The starting design was a 71-residue helical minibinder against holo-[acyl-carrier-protein] synthase from a Thermoprotei archaeon. Nothing was measured experimentally: all structures and binding effects are computational predictions.

Target: MIVGIGVDVEEIERFRCMKAGVRRRVLRRILTKEELDYCMRFRDPWPHVTARFCAKEALVKALGLERGVAAVKRWREVEVRGNPPRIRLRGNLLRLTLNLNVTSIYLSLSHSKHVAIAVVVLEAA

Starting design: MSEDEELLRQIKEALENGDGKRLFELLKKHMEALKQIAEEPDMTGKELREMFKRLQKAVRIIMEAQKESNQ

Here is the predicted structure of the unmutated complex.
Amino acid sequence: MIVGIGVDVEEIERFRCMKAGVRRRVLRRILTKEELDYCMRFRDPWPHVTARFCAKEALVKALGLERGVAAVKRWREVEVRGNPPRIRLRGNLLRLTLNLNVTSIYLSLSHSKHVAIAVVVLEAA
Amino acid sequence: MSEDEELLRQIKEALENGDGKRLFELLKKHMEALKQIAEEPDMTGKELREMFKRLQKAVRIIMEAQKESNQ
């Protein structure tokens, strides 16, 4: 059974062109330390940063939580990890997916020169 | 455009069957095709964003219609 779908597309310039002080605070709110460390190993980290943001937004959309204070505060409960990349959840989002009997979280993320893209599909037994 | 209609038909079928893996593979394939188009010098990020917005909206309409018929 399909529980939800989320798709997100973001312009990479959104993060690349932020002022450094604001960007640092935004990245710390959105990314885990592991995600940030991974992205910063690349010569150009911003496509990878933007793709992770897209993945988190797509996951939130798939859960039907696009707007709300709770959704904004939950970005660090979603972590993109591994190769191939996979979503790991914790906290309230993990509990929500368990309550929905989600058995599979499908993630694909990618980028071009200008945009990053993510697709998430949630499946339950 | 006829390819877009075929994609939506296949998405609808996957949703009706509850086939999450098939739906994911369809969306992933479409995303990869759009990414290749986005490498073209005449494609803008705004155009790509609008294409994905339409896809997201279409899929949600189908899912909500299926929820209503299952009630």
């Amino acid at each position: 059974m399909i529980v939800g779908i989320g798709v997100d597309v973001e312009e990479i310039e959104r993060f690349r062109c932020m002022k450094a002080g604001v960007r640092r605070r935004v990245l710390r709110r959105i990314l885990t330390k592991e995600e940030l460390d991974y992205c910063m190993r690349f010569r150009d980290p911003w496509p990878h940063v933007t793709a992770r943001f897209c993945a988190k937004e797509a996951l939130v959309k798939a859960l039907g939580l696009e707007r709300g204070v709770a959704a904004v505060k939950r970005w660090r409960e979603v972590e993109v990890r591994g190769n191939p990349p996979r979503i790991r959840l914790r906290g309230n989002l993990l509990r929500l997916t368990l309550n929905l009997n989600v058995t599979s979280i499908y993630l694909s993320l990618s980028h071009s020169k200008h945009v990053a893209i993510a697709v998430v599909v949630l499946e339950a037994a | 455009m006829s390819e877009d209609e075929e994609l939506l038909r296949q998405i609808k079928e996957a949703l009706e069957n509850g086939d999450g893996k098939r739906l994911f593979e369809l969306l992933k394939k479409h995303m990869e095709a759009l990414k290749q188009i986005a490498e073209e010098p005449d494609m803008t990020g705004k155009e790509l964003r609008e294409m994905f917005k339409r896809l997201q909206k279409a899929v949600r309409i189908i899912m909500e219609a299926q929820k209503e018929s299952n009630q």

The binder lay across the target's strands. From helix 2, Leu23, Phe24, Leu27 and Met31 covered a largely hydrophobic surface including target Ile2, Ile5, Ile117, Val119 and Val121, while Lys35 hydrogen-bonded to target Ser110. From helix 3, Leu48 and Phe52 reached target Val115, Val7 and Val9.

## Trial 1: Gly20 and Lys28

Gly20 to Ala and Lys28 to Ala in the binder were predicted to strengthen binding greatly. Gly20's backbone had hydrogen-bonded to target Glu123; Ala20 instead nestled against Glu123 and Ile2. Lys28 had rested on target Ser108, which Ala28 only grazed, and the binder shifted. Alanine favors helices, which may have helped at either position. The pair became the working design.

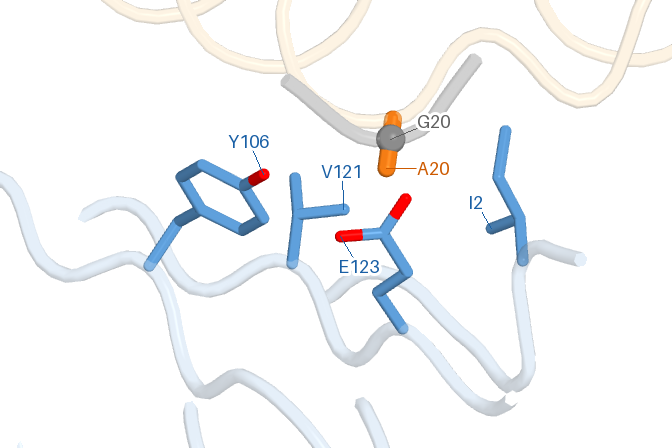
Gly20 to Ala near target Ile2 and Glu123, with the old side chain gray, the new one orange and target residues blue. In every panel, a dashed line is a polar contact in that particular model; some don't hold up in repeat predictions, and the text doesn't count them.

## Trial 2: Ala20 and Glu39

Modeling suggested that, with Ala20 to Leu and Glu39 to Asn, the binder lost much of its affinity. Ala20 had touched target Ile2 and Glu123, and Glu39 target Ser112, but the variant could not be placed reliably. Leucine may have been too bulky, though the substitutions were not separated. Neither was kept.

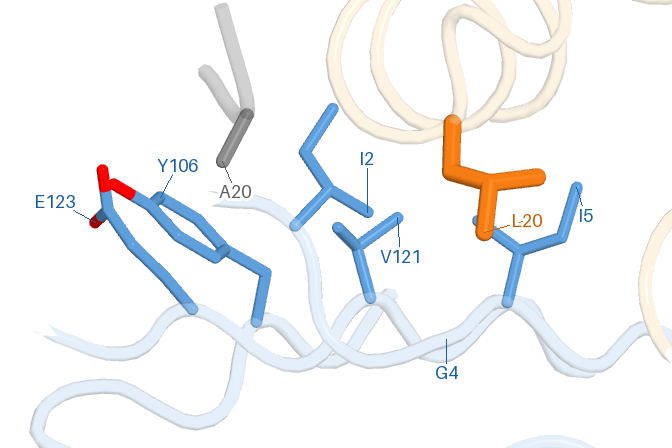
Ala20 to Leu, overlaid on the earlier complex, near target Ile2, Val121 and Glu123.

## Trial 3: Ala14

The computed read on Ala14 to Val was probably no real difference in affinity. Ala14 had only brushed target Ile2, and valine made no lasting contact, suggesting a peripheral position. Although the binder shifted, the working design stayed unchanged.

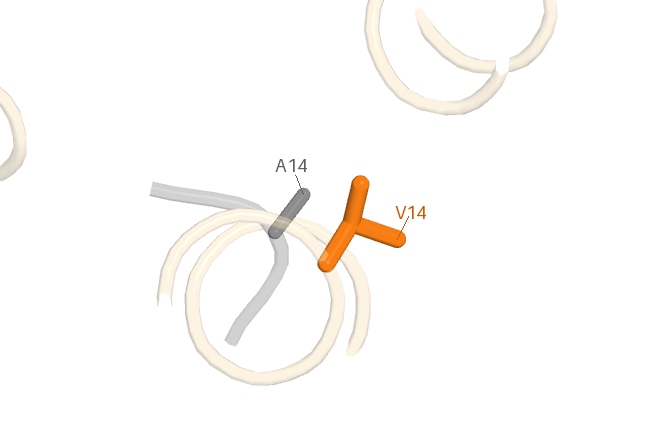
Ala14 to Val, with no target residue close enough to draw.

## Trial 4: Gly18

The Gly18 to Phe variant was expected to bind far less tightly than the working design. Both residues merely skimmed target Met1 and Ile2, but the binder moved and its Leu27 left target Ile5. This loop may need backbone angles that suit glycine, which was retained.

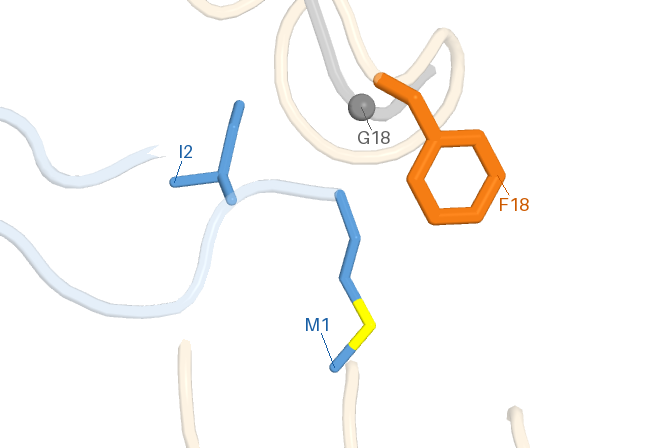
Gly18 to Phe beside target Met1 and Ile2.

## Trial 5: Leu23

Leu23 to Arg in the binder sharply weakened predicted binding. Leucine had sat against target Ile2 and Ile5; with arginine, no dependable complex emerged. Burying a charge among these hydrocarbon side chains was probably costly, and leucine stayed.

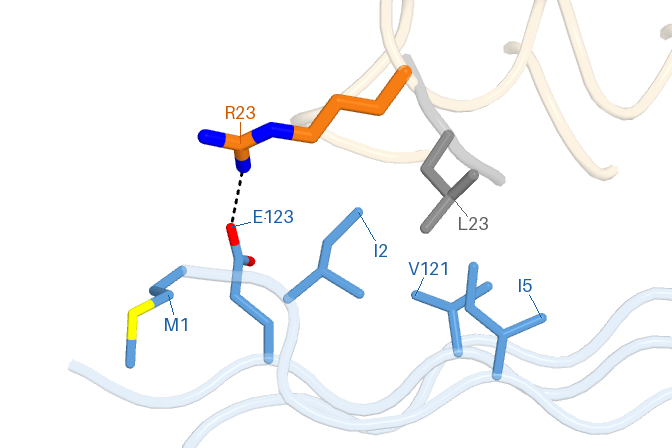
Leu23 to Arg near target Ile2, Ile5 and Val121.

## Trial 6: Leu23

Modeling suggested that Leu23 to Asp cost the binder much of its affinity. Its placement was again uncertain. With both charges faring badly, the patch at target Ile2 and Ile5 appeared to need a nonpolar partner, and leucine remained.

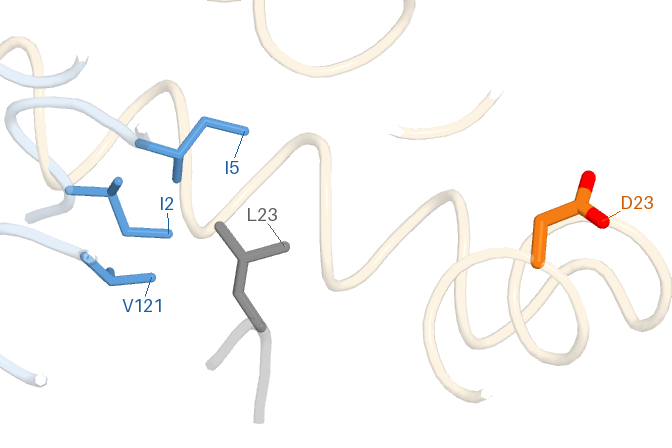
Leu23 to Asp, overlaid on the earlier complex, near target Ile2, Ile5 and Val121.

## Trial 7: Ala20

For Ala20 to Met, the prediction was a large loss in affinity. No reliable arrangement was found, as with the earlier leucine variant. The space beside target Ile2 and Glu123 probably admitted only a small residue, so alanine stayed.

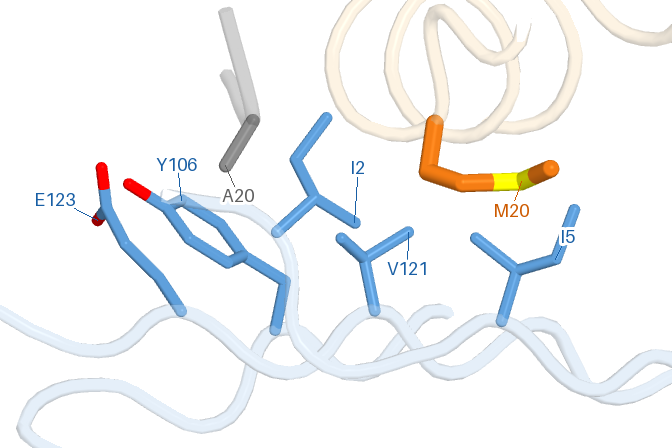
Ala20 to Met, overlaid on the earlier complex, near target Ile2, Val121 and Glu123.

## Trial 8: Phe24

The Phe24 to Ala variant was expected to bind less tightly than the working design. The ring had spanned target Tyr106, Leu107, Ser108, Val119 and Val121. Alanine reached only Tyr106 and Val121, and the binder shifted. The smaller buried surface likely explained the loss, and phenylalanine was kept.

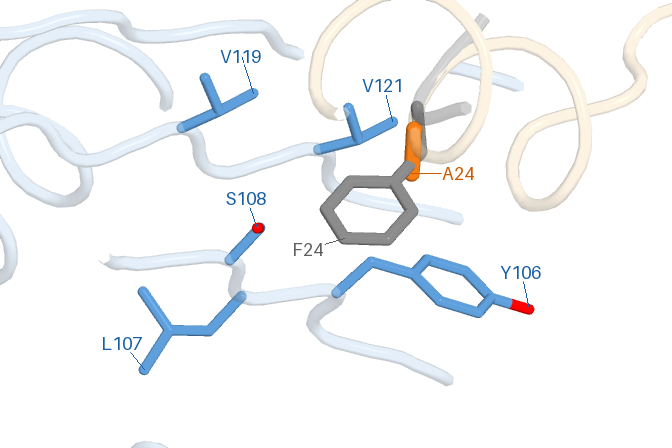
Phe24 to Ala over target Tyr106, Ser108 and Val121.

## Trial 9: Met63

Met63 to Arg in the binder weakened predicted binding. Methionine had lain against target Ile5 and Gly6, whereas arginine formed a salt bridge with target Glu66. The ion pair apparently did not repay the lost nonpolar contact, and it was not adopted.

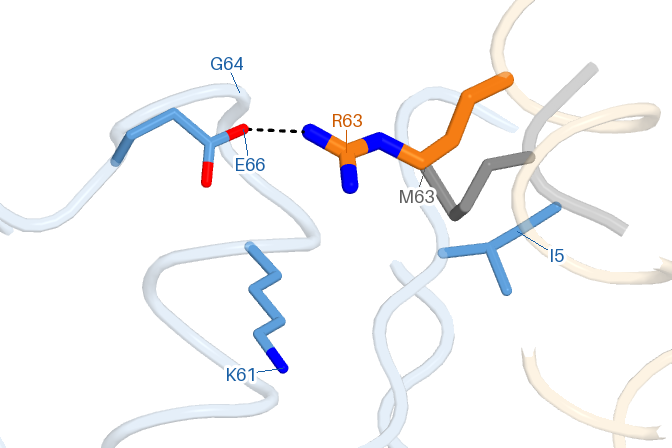
Met63 to Arg near target Ile5 and Glu66, with the old binder overlaid on the new complex.

## Trial 10: Phe24

Modeling suggested that, upon changing Phe24 to Asn, affinity fell steeply. The variant had no trustworthy placement. Asparagine, like alanine, lacks the ring's breadth, and its polar amide probably suited target Val119 and Val121 poorly. Phe24 stayed.

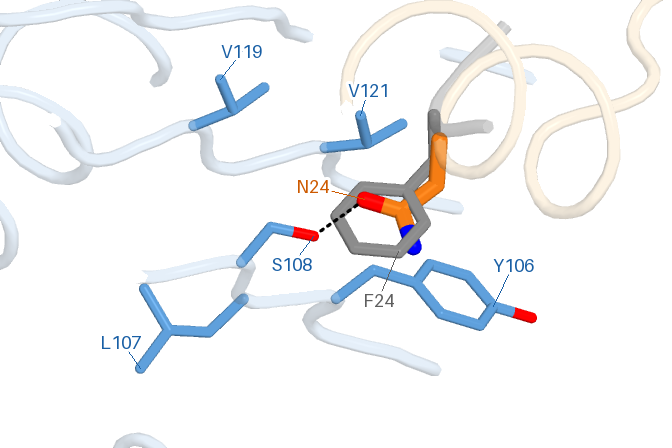
Phe24 to Asn near target Tyr106, Val119 and Val121.

## Trial 11: Gly18

The computed read on Gly18 to Ile was a large loss in affinity. The complex could not be modeled with confidence. Since glycine had scarcely met target Met1 and Ile2, this again suggested a role in shaping the loop, and it was retained.

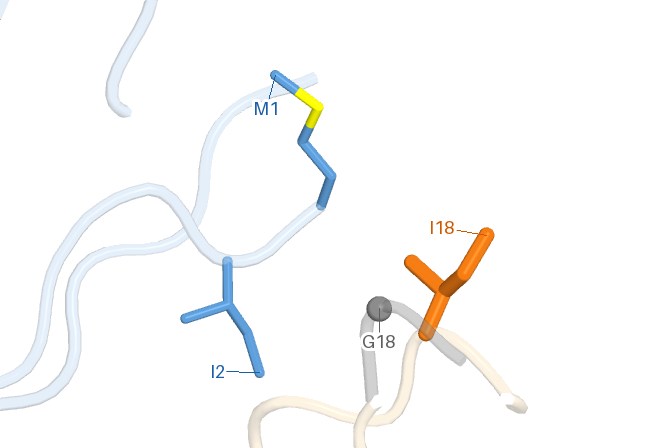
Gly18 to Ile beside target Met1 and Ile2.

## Trial 12: Leu27, Pro41 and Gln66

The variant combining Leu27 to Tyr, Pro41 to Gly and Gln66 to Ile was expected to bind more tightly than the working design. Tyr27 kept leucine's contacts with target Ile5 and Val119 and added Val7. Position 41 stayed clear of the target, while Ile66 gave up glutamine's contacts, including a hydrogen bond to the backbone of target Ile5. The binder also shifted. The broader ring may have helped, but no substitution could be credited alone. All three were carried forward.

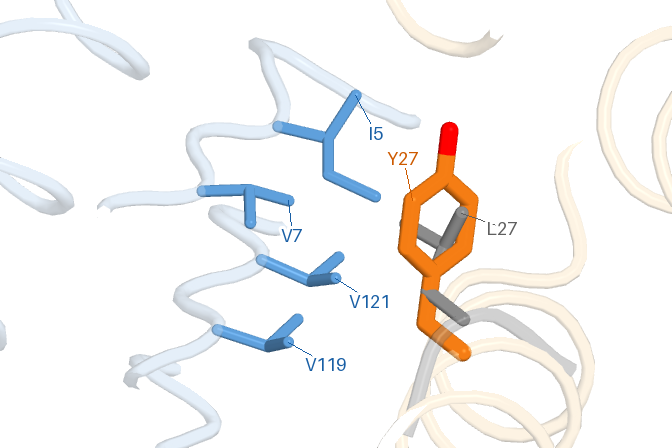
Leu27 to Tyr over target Ile5, Val7 and Val119.

## Trial 13: Met43

Met43 to Val in the binder strengthened predicted binding. Neither side chain at this loop position touched the target consistently, so contacts did not explain the gain. Val43 joined the working design.

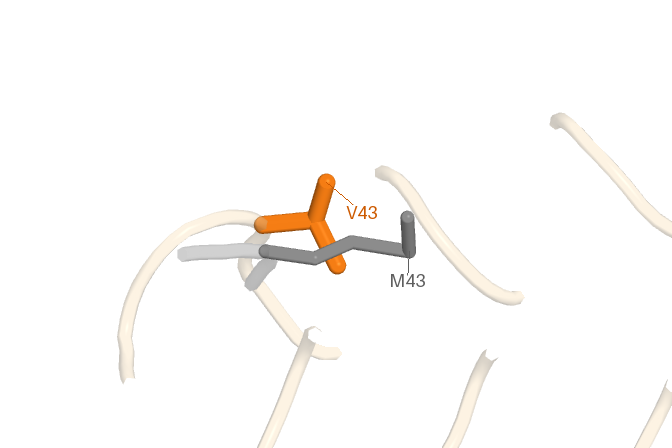
Met43 to Val, with no target residue close enough to draw.

## Trial 14: Tyr27 and Arg49

Modeling suggested that Tyr27 to Arg with Arg49 to Val greatly reduced affinity. The variant could not be positioned reliably. It put a charge where tyrosine had covered target Ile5, Val7 and Val119, and removed Arg49's salt bridge to target Glu10 and hydrogen bond to the Val9 backbone. Either could have hurt, and neither was kept.

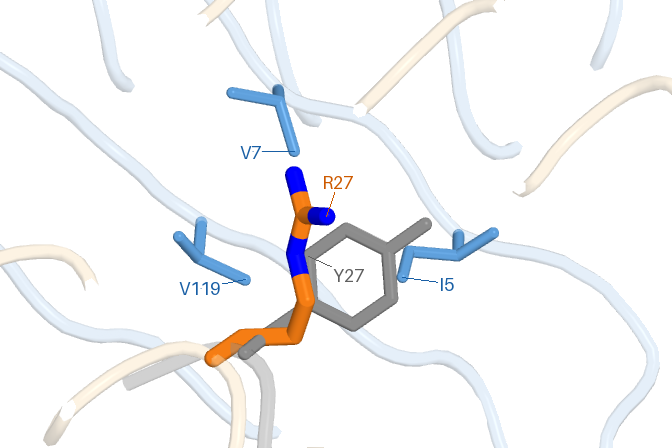
Tyr27 to Arg near target Ile5, Val7 and Val119.

## Trial 15: Phe24, Met31 and Gly45

For Phe24 to Ala, Met31 to Ala and Gly45 to Glu together, the prediction was a large loss in affinity. No credible complex emerged. Shortening Phe24 had already been unfavorable alone. This variant also trimmed Met31, which had covered target Ile117 through Val119, and added a charge near target Glu11, where repulsion was possible. All three were dropped.

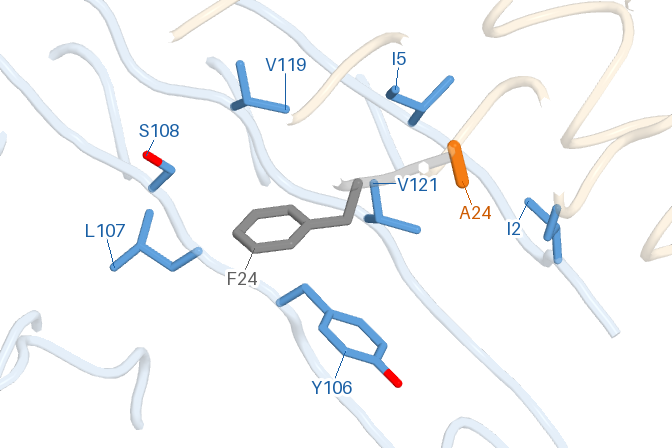
Phe24 to Ala, overlaid on the earlier complex, near target Tyr106, Val119 and Val121.

## Trial 16: Lys35

The Lys35 to Leu variant was expected to bind more tightly than the working design. Leucine lost the hydrogen bond to target Ser110 but still touched it, along with His111, Ser112 and Ile117. An uncharged side chain was probably easier to bury beside Ile117. Leu35 was carried forward.

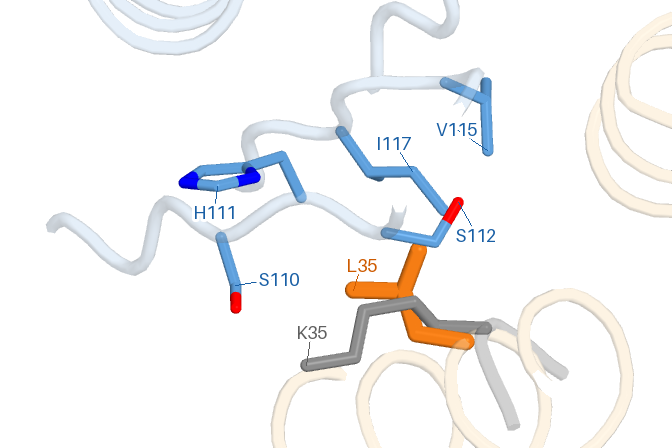
Lys35 to Leu among target Ser110, His111, Ser112 and Ile117.

## Trial 17: Tyr27 and Met31

Tyr27 to Ile and Met31 to Ala in the binder left predicted binding about the same. Ile27 kept target Ile5 and Val119 but lost Val7, and Ala31 kept target Ile117 but lost Ser108. Binder Phe24 gained target Val119, perhaps compensating. Smaller nonpolar residues seemed tolerable here, but the pair was not adopted.

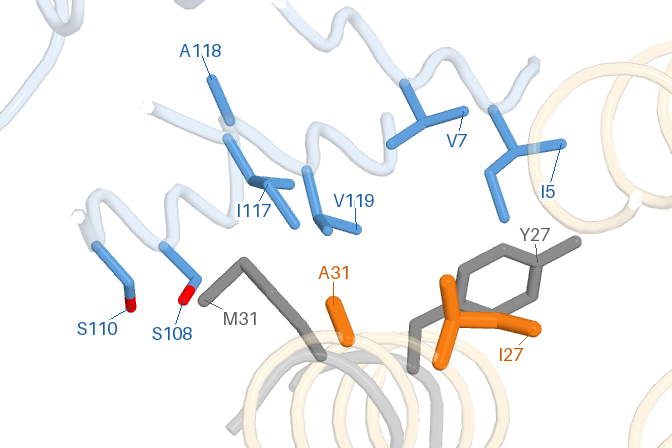
Tyr27 to Ile and Met31 to Ala near target Ile5, Val7, Ile117 and Val119.

## Trial 18: Met63

Modeling suggested that, upon changing Met63 to His, the binder lost affinity. Methionine by then only grazed target Ile2 through Ile5. Histidine contacted Ile2 and hydrogen-bonded to its backbone, while binder Gln56 stopped resting on target Val7. As with arginine, a new polar interaction did not seem to pay, and methionine stayed.

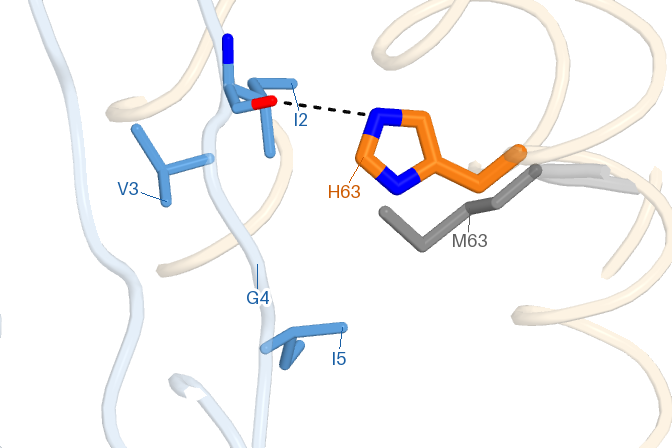
Met63 to His beside target Ile2, Val3, Gly4 and Ile5.

## Trial 19: Ile62

The computed read on Ile62 to Leu was probably no real difference in affinity. Neither isomer had a persistent target contact, consistent with a conservative change away from the interface. Isoleucine was kept.

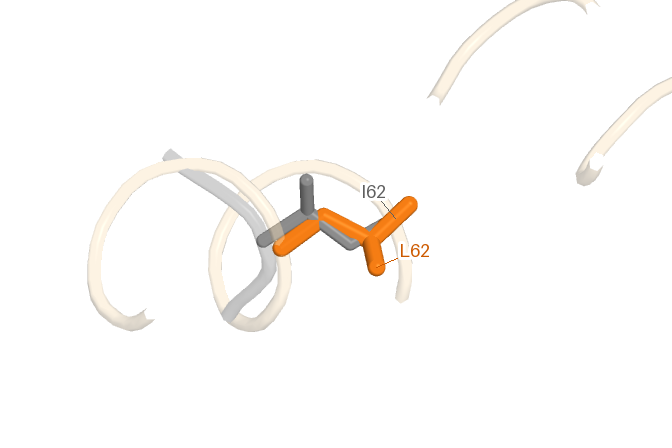
Ile62 to Leu, with no target residue close enough to draw.

## The final design

The best design came from trial 16 and carried Gly20 to Ala, Leu27 to Tyr, Lys28 to Ala, Lys35 to Leu, Pro41 to Gly, Met43 to Val and Gln66 to Ile. It was predicted to bind far better than the start, with a confidently modeled interface.

Final design: MSEDEELLRQIKEALENGDAKRLFELYAKHMEALLQIAEEGDVTGKELREMFKRLQKAVRIIMEAIKESNQ

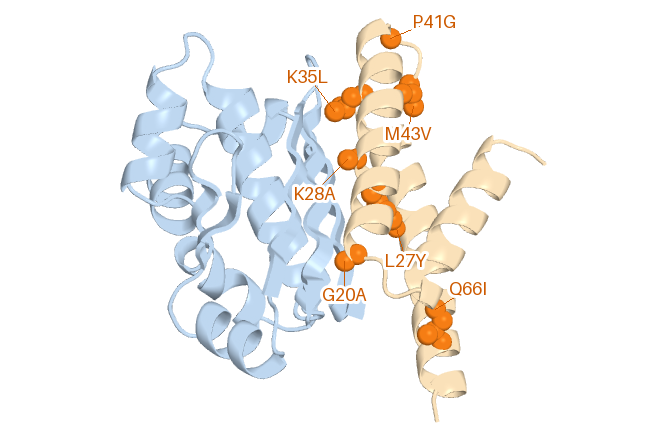
The final complex, with the target pale blue, the binder pale orange and side chains that differ from the start as orange spheres.

## What the target wants

The predictions favored nonpolar coverage of the target's strands by binder helix 2: leucine at 23 against target Ile2 and Ile5, a broad ring at 24 over target Tyr106 and Val121, and leucine at 35 beside target Ile117. Tyr27 and Met31 filled the middle, though smaller nonpolar residues served about as well. On helix 3, Leu48, Arg49 and Phe52 met target Val115, Val9 and Val7, but none was varied alone.

The models also favored a small residue at binder position 20, glycine at 18, methionine at 63 and, for reasons the contacts did not reveal, valine at 43. They argued against charges on the hydrophobic patch, bulk at 18 or 20, shrinking Phe24, and replacing Met63 to gain a salt bridge or hydrogen bond.